Review of mutations in an antibody Fv against Listeria grayi FliJ

Target, the flagellar FliJ protein of Listeria grayi: MEQLEVINCGLGDLAEKQDHVTKAYRRNENTRAALEEHNFQRERLFQELKETFQTGEMSVSLDELNFETRRYGQQLREKLLESEQQLKKRRRTLEEQEEELYRKRRKAAEEAR

Starting antibody Fv: VH: EVQLQESGPSLVKPSQTLSLTCSVTGDSITSDEWSWIRKFPGNKLEYMGYIDEDGGTGYHPSLKSRISITRDTSKNQYYLQLNSVTTEDTATYYCASDGLAVWGAGTTVTVSS VL: DIVLTQSPATLSVTPGDSVSLSCRASQSIGFQLHWYQQKSHESPRLLIKYVPKLESGIPSRFSGSGSGTDFTLSINSVETEDFGMYFCQQSKQLPLTFGGGTKLEIK

Modelled complex:
């Protein structure tokens, strides 16, 4: 009885952790959507500027700026992918802990009989 | 000691936009996820949507075309905007903290000609 | 959407009675079931977040049990301040959904 109550509280704690992982997935997706929208608007602006400054020093500077900005965008995209992989690993770990707690609960219920 | 307080009009005409403010004290709105919920006559509760720590949002699918949740971090406030209201939007509107742990007092909004 | 069905719709009791309120989910939600109390003209008050974990400051006469699809809120020896509406809510998937409520009223 008291042992089962402790295990059930542990399962409740685990459900909370699983919910936090789910929320983190949502935030990661929202961040990726914002990044892609920003990149779209940046590319559009760059094309407008290239139409204005087709040759000379300004044209070269714009190309350099766009290259650096694309590079930073790619780095952030890679970090978001890494974050997603860590969340998948965390989810799997929490699923394993859940299975272990269910196993312990089943054993405790058998012994209480 | 997180406290939430809704404010806005108590009467809105059909086809207009309903705008509500939630003022938060005792915590920063950038440290948590914040929600809007409404309770219809007859005690039916409906989760409307959220705004997260980074300003990302998620909305109930039935409201997605006409709902907007925004915030002003300098005022520690977040907002509900519901476009094109009908009499079926008459409800008590609540704001709530992360996990729906703490709710505001609620503000009753009637949609009527 | 995950539908939460609460029963009974109304439960009439005398203070001192012990009662159980049911919440059934249309699909498994694990332990991601929460209970709220709402008295007339008040905002909802969280009682249990992630069954069976009782929130801080909630009297120990309240308890939650169940997992998966069948959940119960129990009140041991109902007190006069306990009368009001009780709602369950799931957080397993969006949209978050609530049960239709159980009214606990004095007999």
């Amino acid at each position: 009885m008291e042992q089962l109550e402790v295990i059930n509280c542990g399962l409740g704690d685990l459900a909370e952790k699983q919910d936090h992982v789910t929320k983190a997935y949502r935030r990661n997706e929202n961040t990726r959507a914002a990044l892609e929208e920003h990149n779209f608007q940046r590319e559009r602006l760059f094309q407008e500027l290239k139409e204005t400054f087709q040759t000379g020093e300004m044209s070269v500077s714009l190309d350099e700026l766009n290259f650096e900005t694309r590079r930073y965008g790619q780095q952030l995209r890679e970090k978001l992918l890494e974050s997603e992989q860590q969340l998948k690993k965390r989810r799997r770990t929490l699923e394993e802990q859940e299975e272990e707690l269910y196993r312990k609960r089943r054993k405790a219920a058998e012994e209480a009989r | 000691e997180v406290q939430l307080q809704e404010s806005g009009p108590s009467l809105v005409k059909p086809s207009q936009t309903l705008s509500l403010t939630c003022s938060v004290t005792g915590d920063s709105i950038t440290s948590d996820e914040w929600s809007w919920i409404r309770k219809f006559p007859g005690n039916k509760l409906e989760y409307m949507g959220y705004i997260d720590e980074d300003g990302g949002t998620g909305y109930h699918p039935s409201l997605k075309s006409r709902i907007s949740i925004t915030r002003d971090t300098s005022k520690n406030q977040y907002y509900l905007q519901l476009n094109s209201v009908t009499t079926e939007d008459t409800a008590t509107y609540y704001c709530a903290s992360d996990g729906l742990a703490v709710w505001g007092a609620g503000t009753t909004v009637t949609v009527s000609s | 959407d995950i539908v939460l069905t609460q029963s009974p719709a109304t439960l009439s009791v005398t203070p001192g009675d012990s009662v159980s309120l049911s919440c059934r989910a249309s699909q498994s939600i694990g332990f991601q079931l929460h209970w709220y109390q709402q008295k007339s003209h008040e905002s909802p008050r969280l009682l249990i977040k992630y069954v069976p974990k009782l929130e801080s400051g909630i009297p120990s006469r309240f308890s939650g049990s169940g997992s998966g699809t069948d959940f119960t809120l129990s009140i041991n020896s109902v007190e006069t301040e306990d009368f009001g509406m009780y709602f369950c809510q799931q957080s397993k998937q969006l949209p978050l959904t609530f049960g239709g409520g159980t009214k606990l009223e004095i007999k």

The site was a helical surface with distinct patches of charge. The heavy chain (HC) faced a basic patch, where HC E33, HC E53 and HC D98 formed salt bridges with target R26, R27 and K23, respectively. The light chain (LC) covered target N8 to D19, a stretch mixing small, hydrophobic and acidic residues, and also reached target Y102 and R26.

All structures and outcomes here were computed rather than measured, and real binding may differ. Residues are numbered sequentially along each chain, not by an antibody numbering scheme.

The first candidate carried HC D32E in CDR-H1, where the aspartate had no steady contact with the target. Of the starting design and this variant, the better predicted binder was the variant. The glutamate, one carbon longer with the same charge, made no steady contact either, so the contacts did not explain the gain. The candidate became the working design, the base for further mutation and comparison.

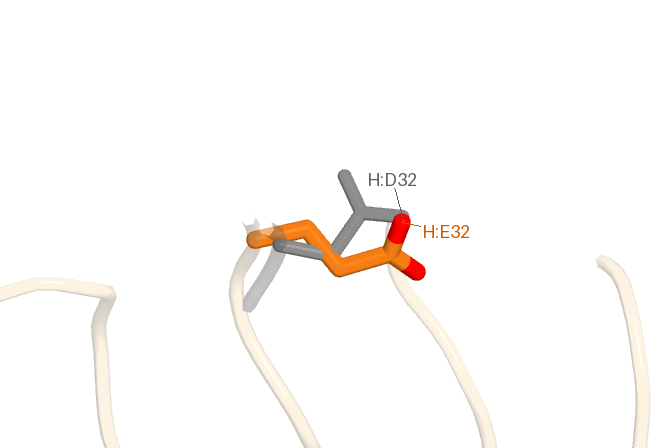
HC D32E is shown with the old side chain in gray and the new one in orange; target residues, blue in close-ups, are too distant to appear here. Throughout, dashed lines are the polar contacts of just the one model drawn; the description keeps to bonds found in a majority of the models.

HC D98T replaced the CDR-H3 aspartate that formed a salt bridge with target K23. The resulting interface was predicted to bind far worse, and the mutation was dropped. The variant could not be placed on the target with confidence. Threonine has no charge to offer a lysine, so the lost ion pair had probably been an important anchor.

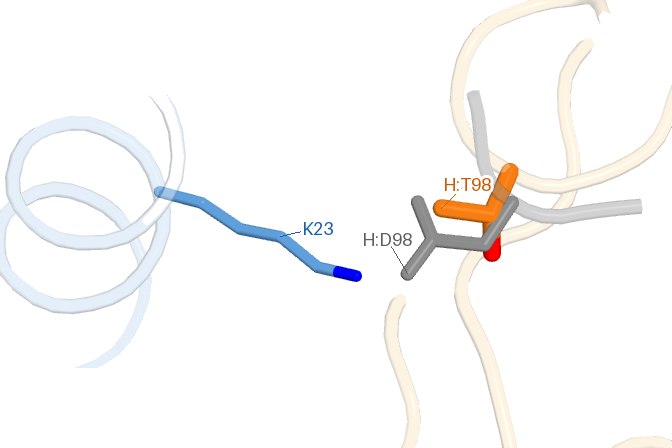
HC D98T is shown with target K23.

HC E53D shortened the CDR-H2 glutamate that lay against target R27 and formed a salt bridge with it. The modelled interface was plausibly less stable afterward, and the glutamate stayed. No reliable pose emerged. An aspartate may have held its charge awkwardly close to an already acidic loop, but there were no contacts from which to establish a cause.

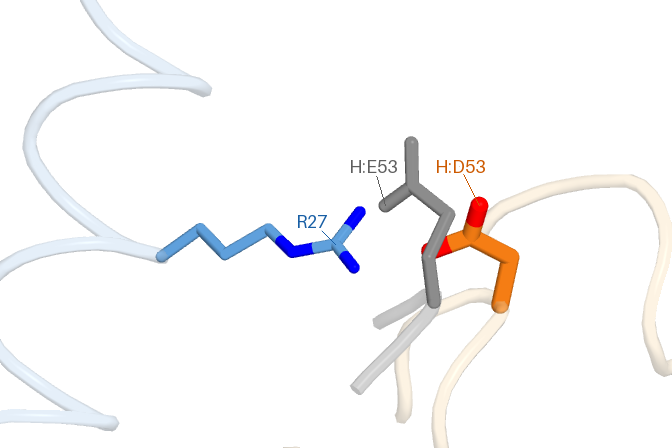
HC E53D is shown with target R27.

LC F31T changed the CDR-L1 phenylalanine that rested on target N8, L11 and Y102. In predicted binding, this made the candidate inferior to the working design, and it was set aside. Its position on the target was uncertain. A small, polar threonine probably could not cover the leucine and tyrosine as the aromatic ring had.

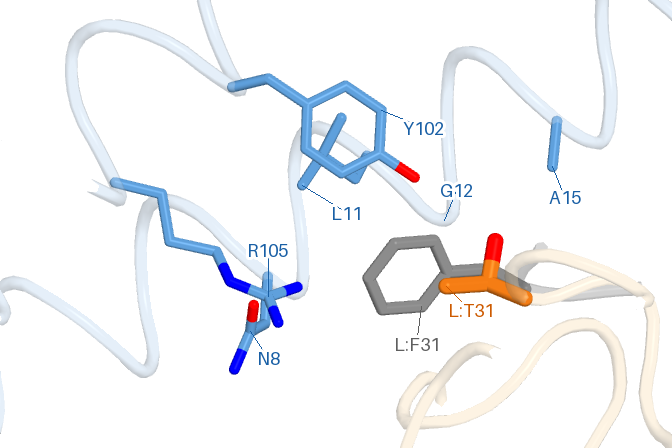
LC F31T, laid onto the earlier design's pose, is shown with target N8, L11, G12, A15, Y102 and R105.

LC Q32H altered the next CDR-L1 residue, a glutamine that only grazed target A15 and D19. With this mutation, the binder was predicted to grip the target far better. The histidine packed against target A15 and hydrogen-bonded to target Q18 and D19. Elsewhere, LC S91 gained a hydrogen bond to target D19, and HC E33 came to rest against target K23. The rigid ring, with two nitrogens available for hydrogen bonding, likely fitted this spot more precisely than a flexible amide. LC Q32H joined HC D32E in the working design.

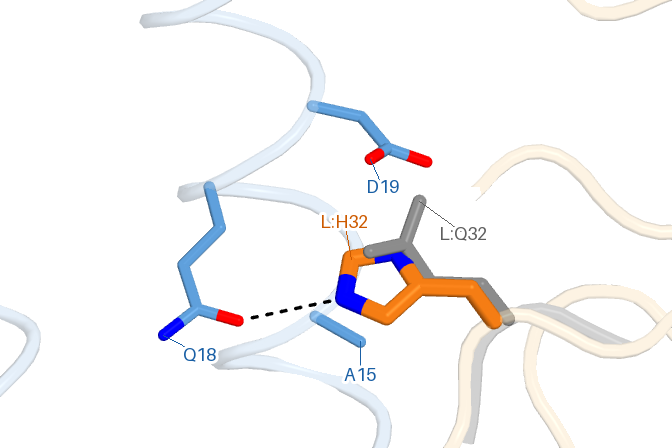
LC Q32H is shown with target A15, Q18 and D19.

HC D52Y put an aromatic ring in place of a CDR-H2 aspartate that leaned on target R27. The variant was expected to bind less tightly than the working design and was not kept. The tyrosine did make contacts, packing against target K23 and R27 and hydrogen-bonding to the backbone of that lysine. These apparently did not make up for the added bulk, or for the loss of a negative charge beside the basic patch.

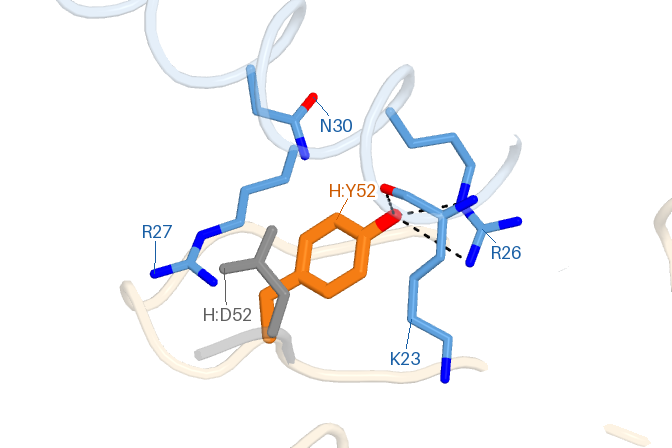
HC D52Y is shown with target K23, R26, R27 and N30.

HC Y50R replaced the CDR-H2 tyrosine that met target R26 through both packing and a hydrogen bond. Between the working design and the variant, the prediction favored the working design, which stood. The new arginine still lay against target R26, bringing like charges close together. HC D52 gained a salt bridge to that target residue, while LC L94 lost its contact with it. Repulsion and the disturbance of neighboring contacts probably outweighed the new ion pair.

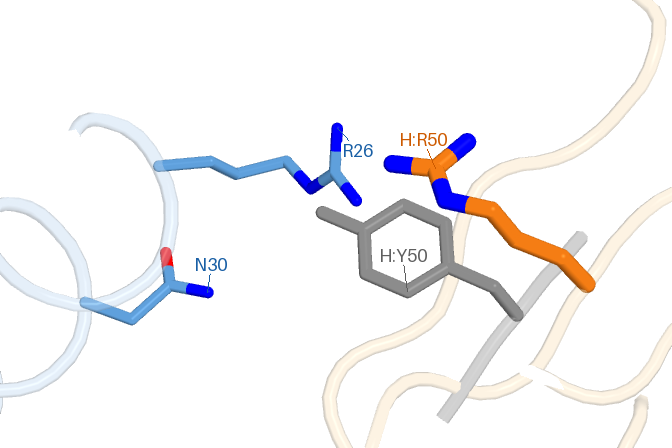
HC Y50R is shown with target R26 and N30.

On the other chain, LC Y50L replaced a CDR-L2 tyrosine that stretched across target G12, A15, E16 and D19 and hydrogen-bonded to the last of these. For this variant, computed binding was far worse, so the tyrosine was retained. No dependable binding arrangement was found. Glycine and alanine leave a shallow surface on a helix that suits a flat ring, and a branched leucine likely lost that fit along with the hydrogen bond.

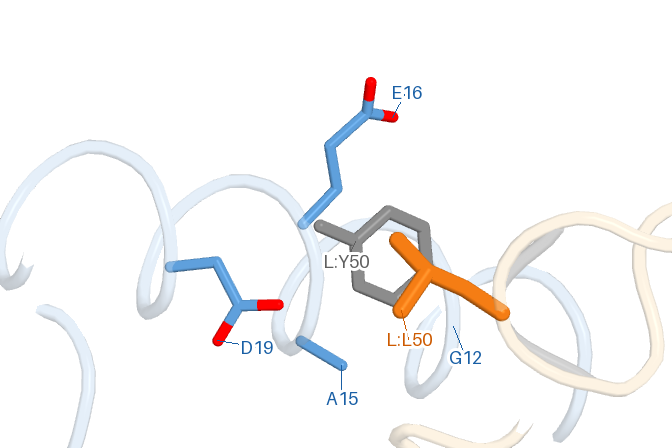
LC Y50L, laid onto the earlier design's pose, is shown with target G12, A15, E16 and D19.

HC D54N exchanged an acid for an amide in CDR-H2, where the aspartate had only brushed target R27 and T31. After this change, the modelled interface was plausibly more stable. The asparagine settled against target R27 and hydrogen-bonded to target T31. HC Y50 also gained a hydrogen bond to target N30, although HC E33 lost a salt bridge with target K23. Neutralizing one of the adjacent acids in this loop may have eased repulsion within it and let it sit closer. The mutation was carried forward.

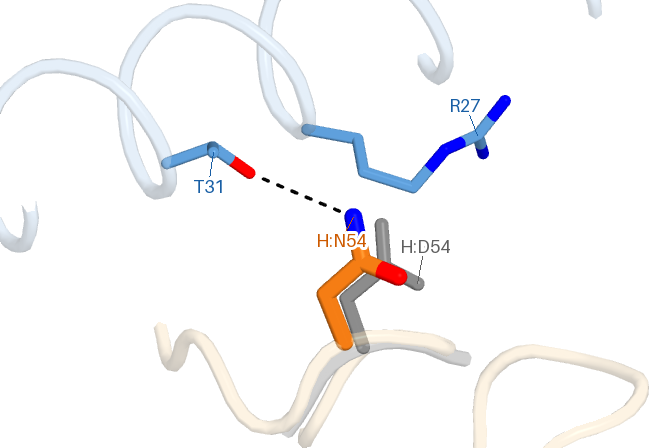
HC D54N is shown with target R27 and T31.

LC H32T replaced the histidine that packed against target A15 and hydrogen-bonded to target Q18 and D19. As a binder, the candidate was predicted to be inferior to the working design, and histidine was kept. Threonine made only glancing contact with target A15 and D19. Although polar, it was probably too short to reach the histidine's hydrogen-bond partners.

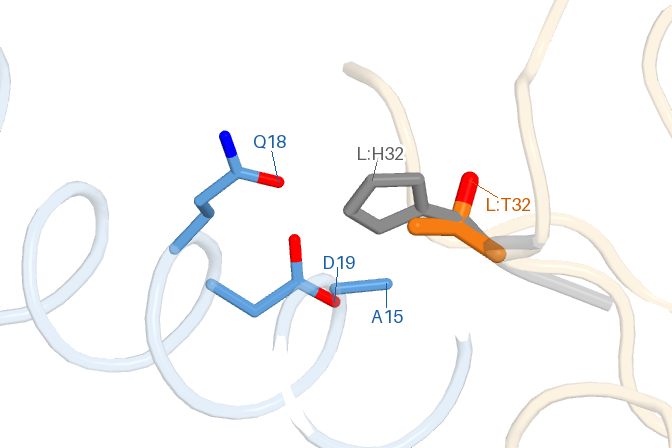
LC H32T is shown with target A15, Q18 and D19.

HC W34R changed a CDR-H1 tryptophan that had no consistent contact with the target. With it, the binder's predicted grip was about the same, and the working design was left alone. The arginine also stayed clear of the target, which may explain why so large a chemical change mattered so little. The result did not establish whether the Fv would fold equally well.

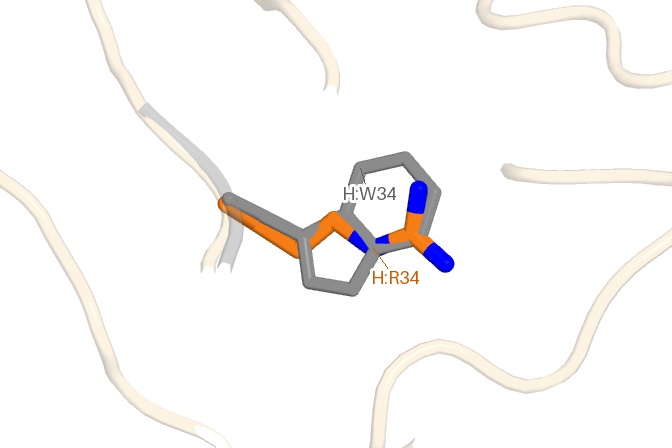
HC W34R is shown, with no target residue near enough to be drawn.

LC S91T added a methyl group to the CDR-L3 serine that hydrogen-bonded to target D19. The variant was expected to bind about as well as the working design. Threonine preserved the hydrogen bond, suggesting that either hydroxyl side chain could serve. A salt bridge also appeared between LC K49 and target E16, without evident benefit, and the serine was retained.

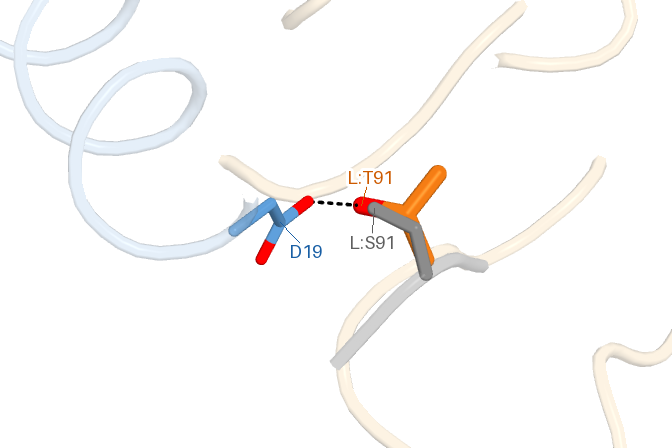
LC S91T is shown with target D19.

HC Y50E introduced an acid in place of the tyrosine, which by then hydrogen-bonded to target N30. Of the two designs, the better predicted binder was the working design, so the mutation was discarded. The glutamate formed a salt bridge with target R26, but HC D52 lost its hydrogen bond to target N30, and HC E53 and HC N54 no longer packed against target R27. A charge of either sign here seemed to unsettle the surrounding contacts.

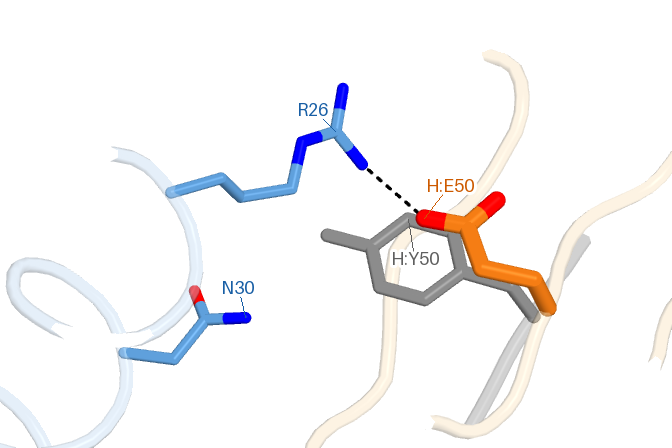
HC Y50E is shown with target R26 and N30.

HC Y50N put a small amide in place of the same tyrosine, the partner of target N30. This interface was computed to bind about as before, and the tyrosine stayed. Asparagine made no lasting contact with the target. The ring and its hydrogen bond therefore appeared dispensable, supporting the inference that arginine and glutamate had fared worse because of what they introduced.

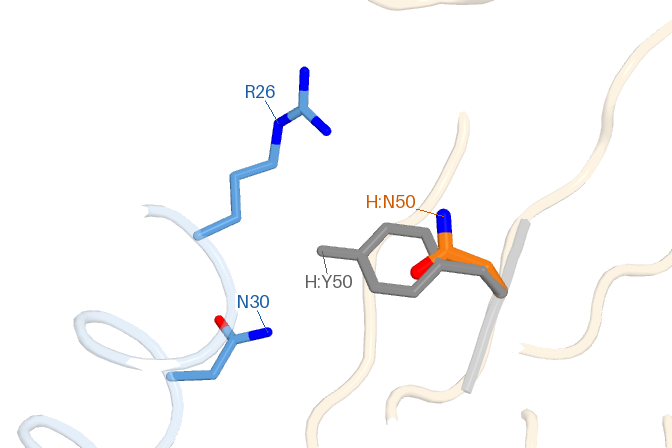
HC Y50N is shown with target R26 and N30.

HC D52E lengthened the aspartate that lay against target R27 and hydrogen-bonded to target N30. The predicted interface was plausibly less stable, and the change was not adopted. Glutamate kept both contacts and added a salt bridge to target R27. HC E33 regained its salt bridge with target K23, while HC Y50 lost its hydrogen bond to target N30. These contacts did not readily explain the decline, but together with HC D52Y the result suggested that the position suited a short side chain.

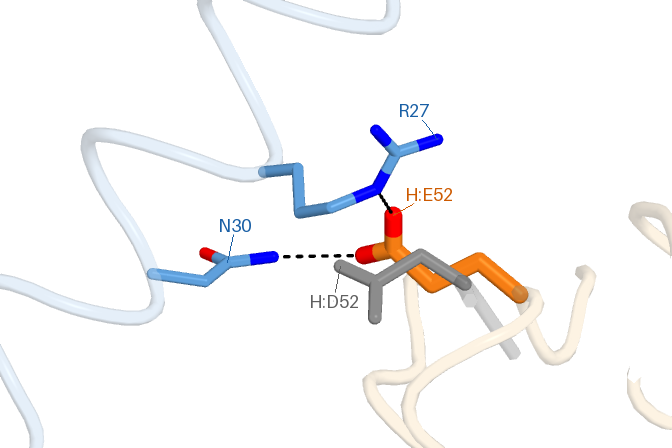
HC D52E is shown with target R27 and N30.

HC N54H replaced the asparagine that rested on target R27 and hydrogen-bonded to target T31. In modelled binding, this left the candidate on par with the working design, which kept its asparagine. Histidine reproduced both contacts, so a largely neutral side chain capable of hydrogen bonding seemed to be enough.

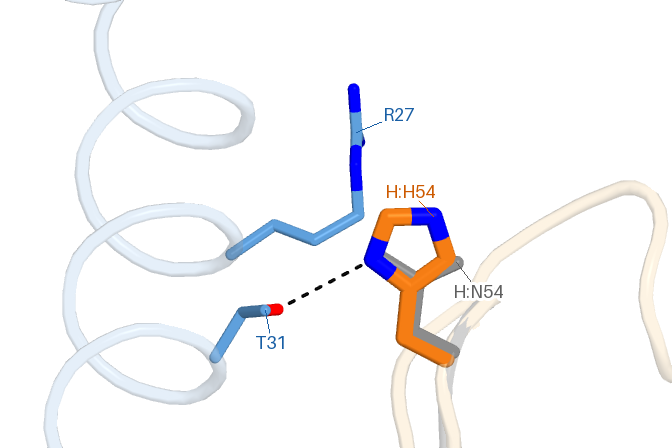
HC N54H is shown with target R27 and T31.

HC E53T substituted threonine for the glutamate that packed against target R27 and paired with its charge. With this mutation, the binder was predicted to hold the target about as firmly, and the working design was unchanged. Threonine scarcely reached target R27, so the salt bridge apparently contributed little overall. Loss of that bridge alone was thus unlikely to explain the earlier result with HC E53D.

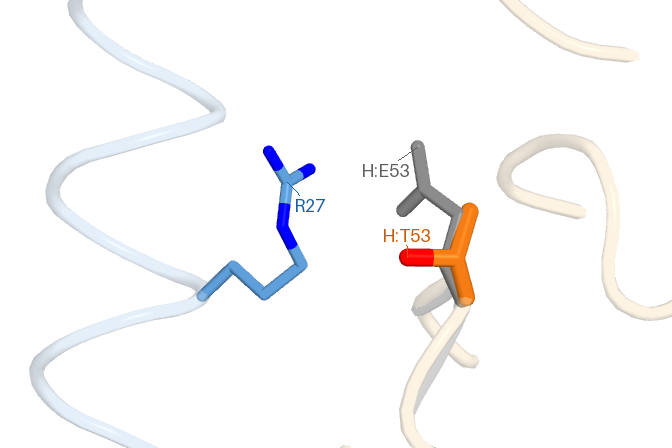
HC E53T is shown with target R27.

The best design overall combined HC D32E/D54N with LC Q32H. It was predicted to bind far better than the starting design, and its interface was modelled with confidence.

Final design: VH: EVQLQESGPSLVKPSQTLSLTCSVTGDSITSEEWSWIRKFPGNKLEYMGYIDENGGTGYHPSLKSRISITRDTSKNQYYLQLNSVTTEDTATYYCASDGLAVWGAGTTVTVSS VL: DIVLTQSPATLSVTPGDSVSLSCRASQSIGFHLHWYQQKSHESPRLLIKYVPKLESGIPSRFSGSGSGTDFTLSINSVETEDFGMYFCQQSKQLPLTFGGGTKLEIK

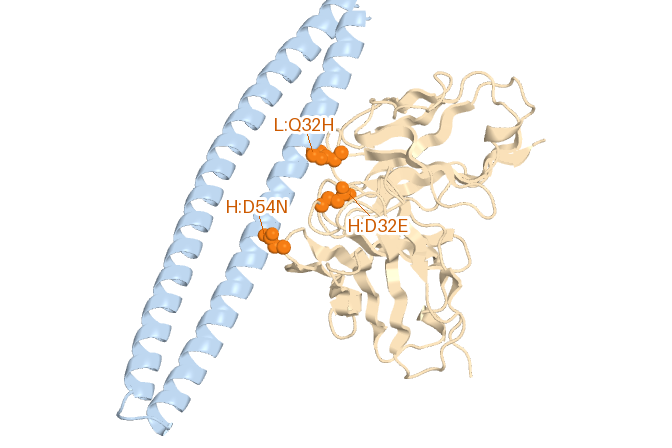
The whole final complex is shown with the target in pale blue, the binder in pale orange, and the side chains of HC D32E/D54N and LC Q32H as orange spheres.

For this target, the predictions favored ring side chains on the light chain: phenylalanine at LC 31 against target L11 and Y102, tyrosine at LC 50 across target G12 and A15, and histidine at LC 32 reaching target Q18 and D19. Target D19 was a focus of hydrogen bonding, shared by LC H32, LC Y50 and a serine or threonine at LC 91. On the heavy chain, they favored aspartate at HC 98 opposite target K23, a short aspartate at HC 52, and asparagine or histidine at HC 54 beside target R27 and T31. Glutamate was preferred to aspartate at HC 32 for no visible reason.

The predictions disfavored replacing those light-chain rings with smaller side chains, removing the acid at HC 98, enlarging HC 52, or placing either charge at HC 50, where a neutral asparagine was tolerated. HC 53 accepted glutamate or threonine but fared worse with aspartate. Despite the target's basic patch, added salt bridges to its arginines did not improve predicted binding, whereas well-fitted neutral hydrogen-bonding groups at LC 32 and HC 54 did.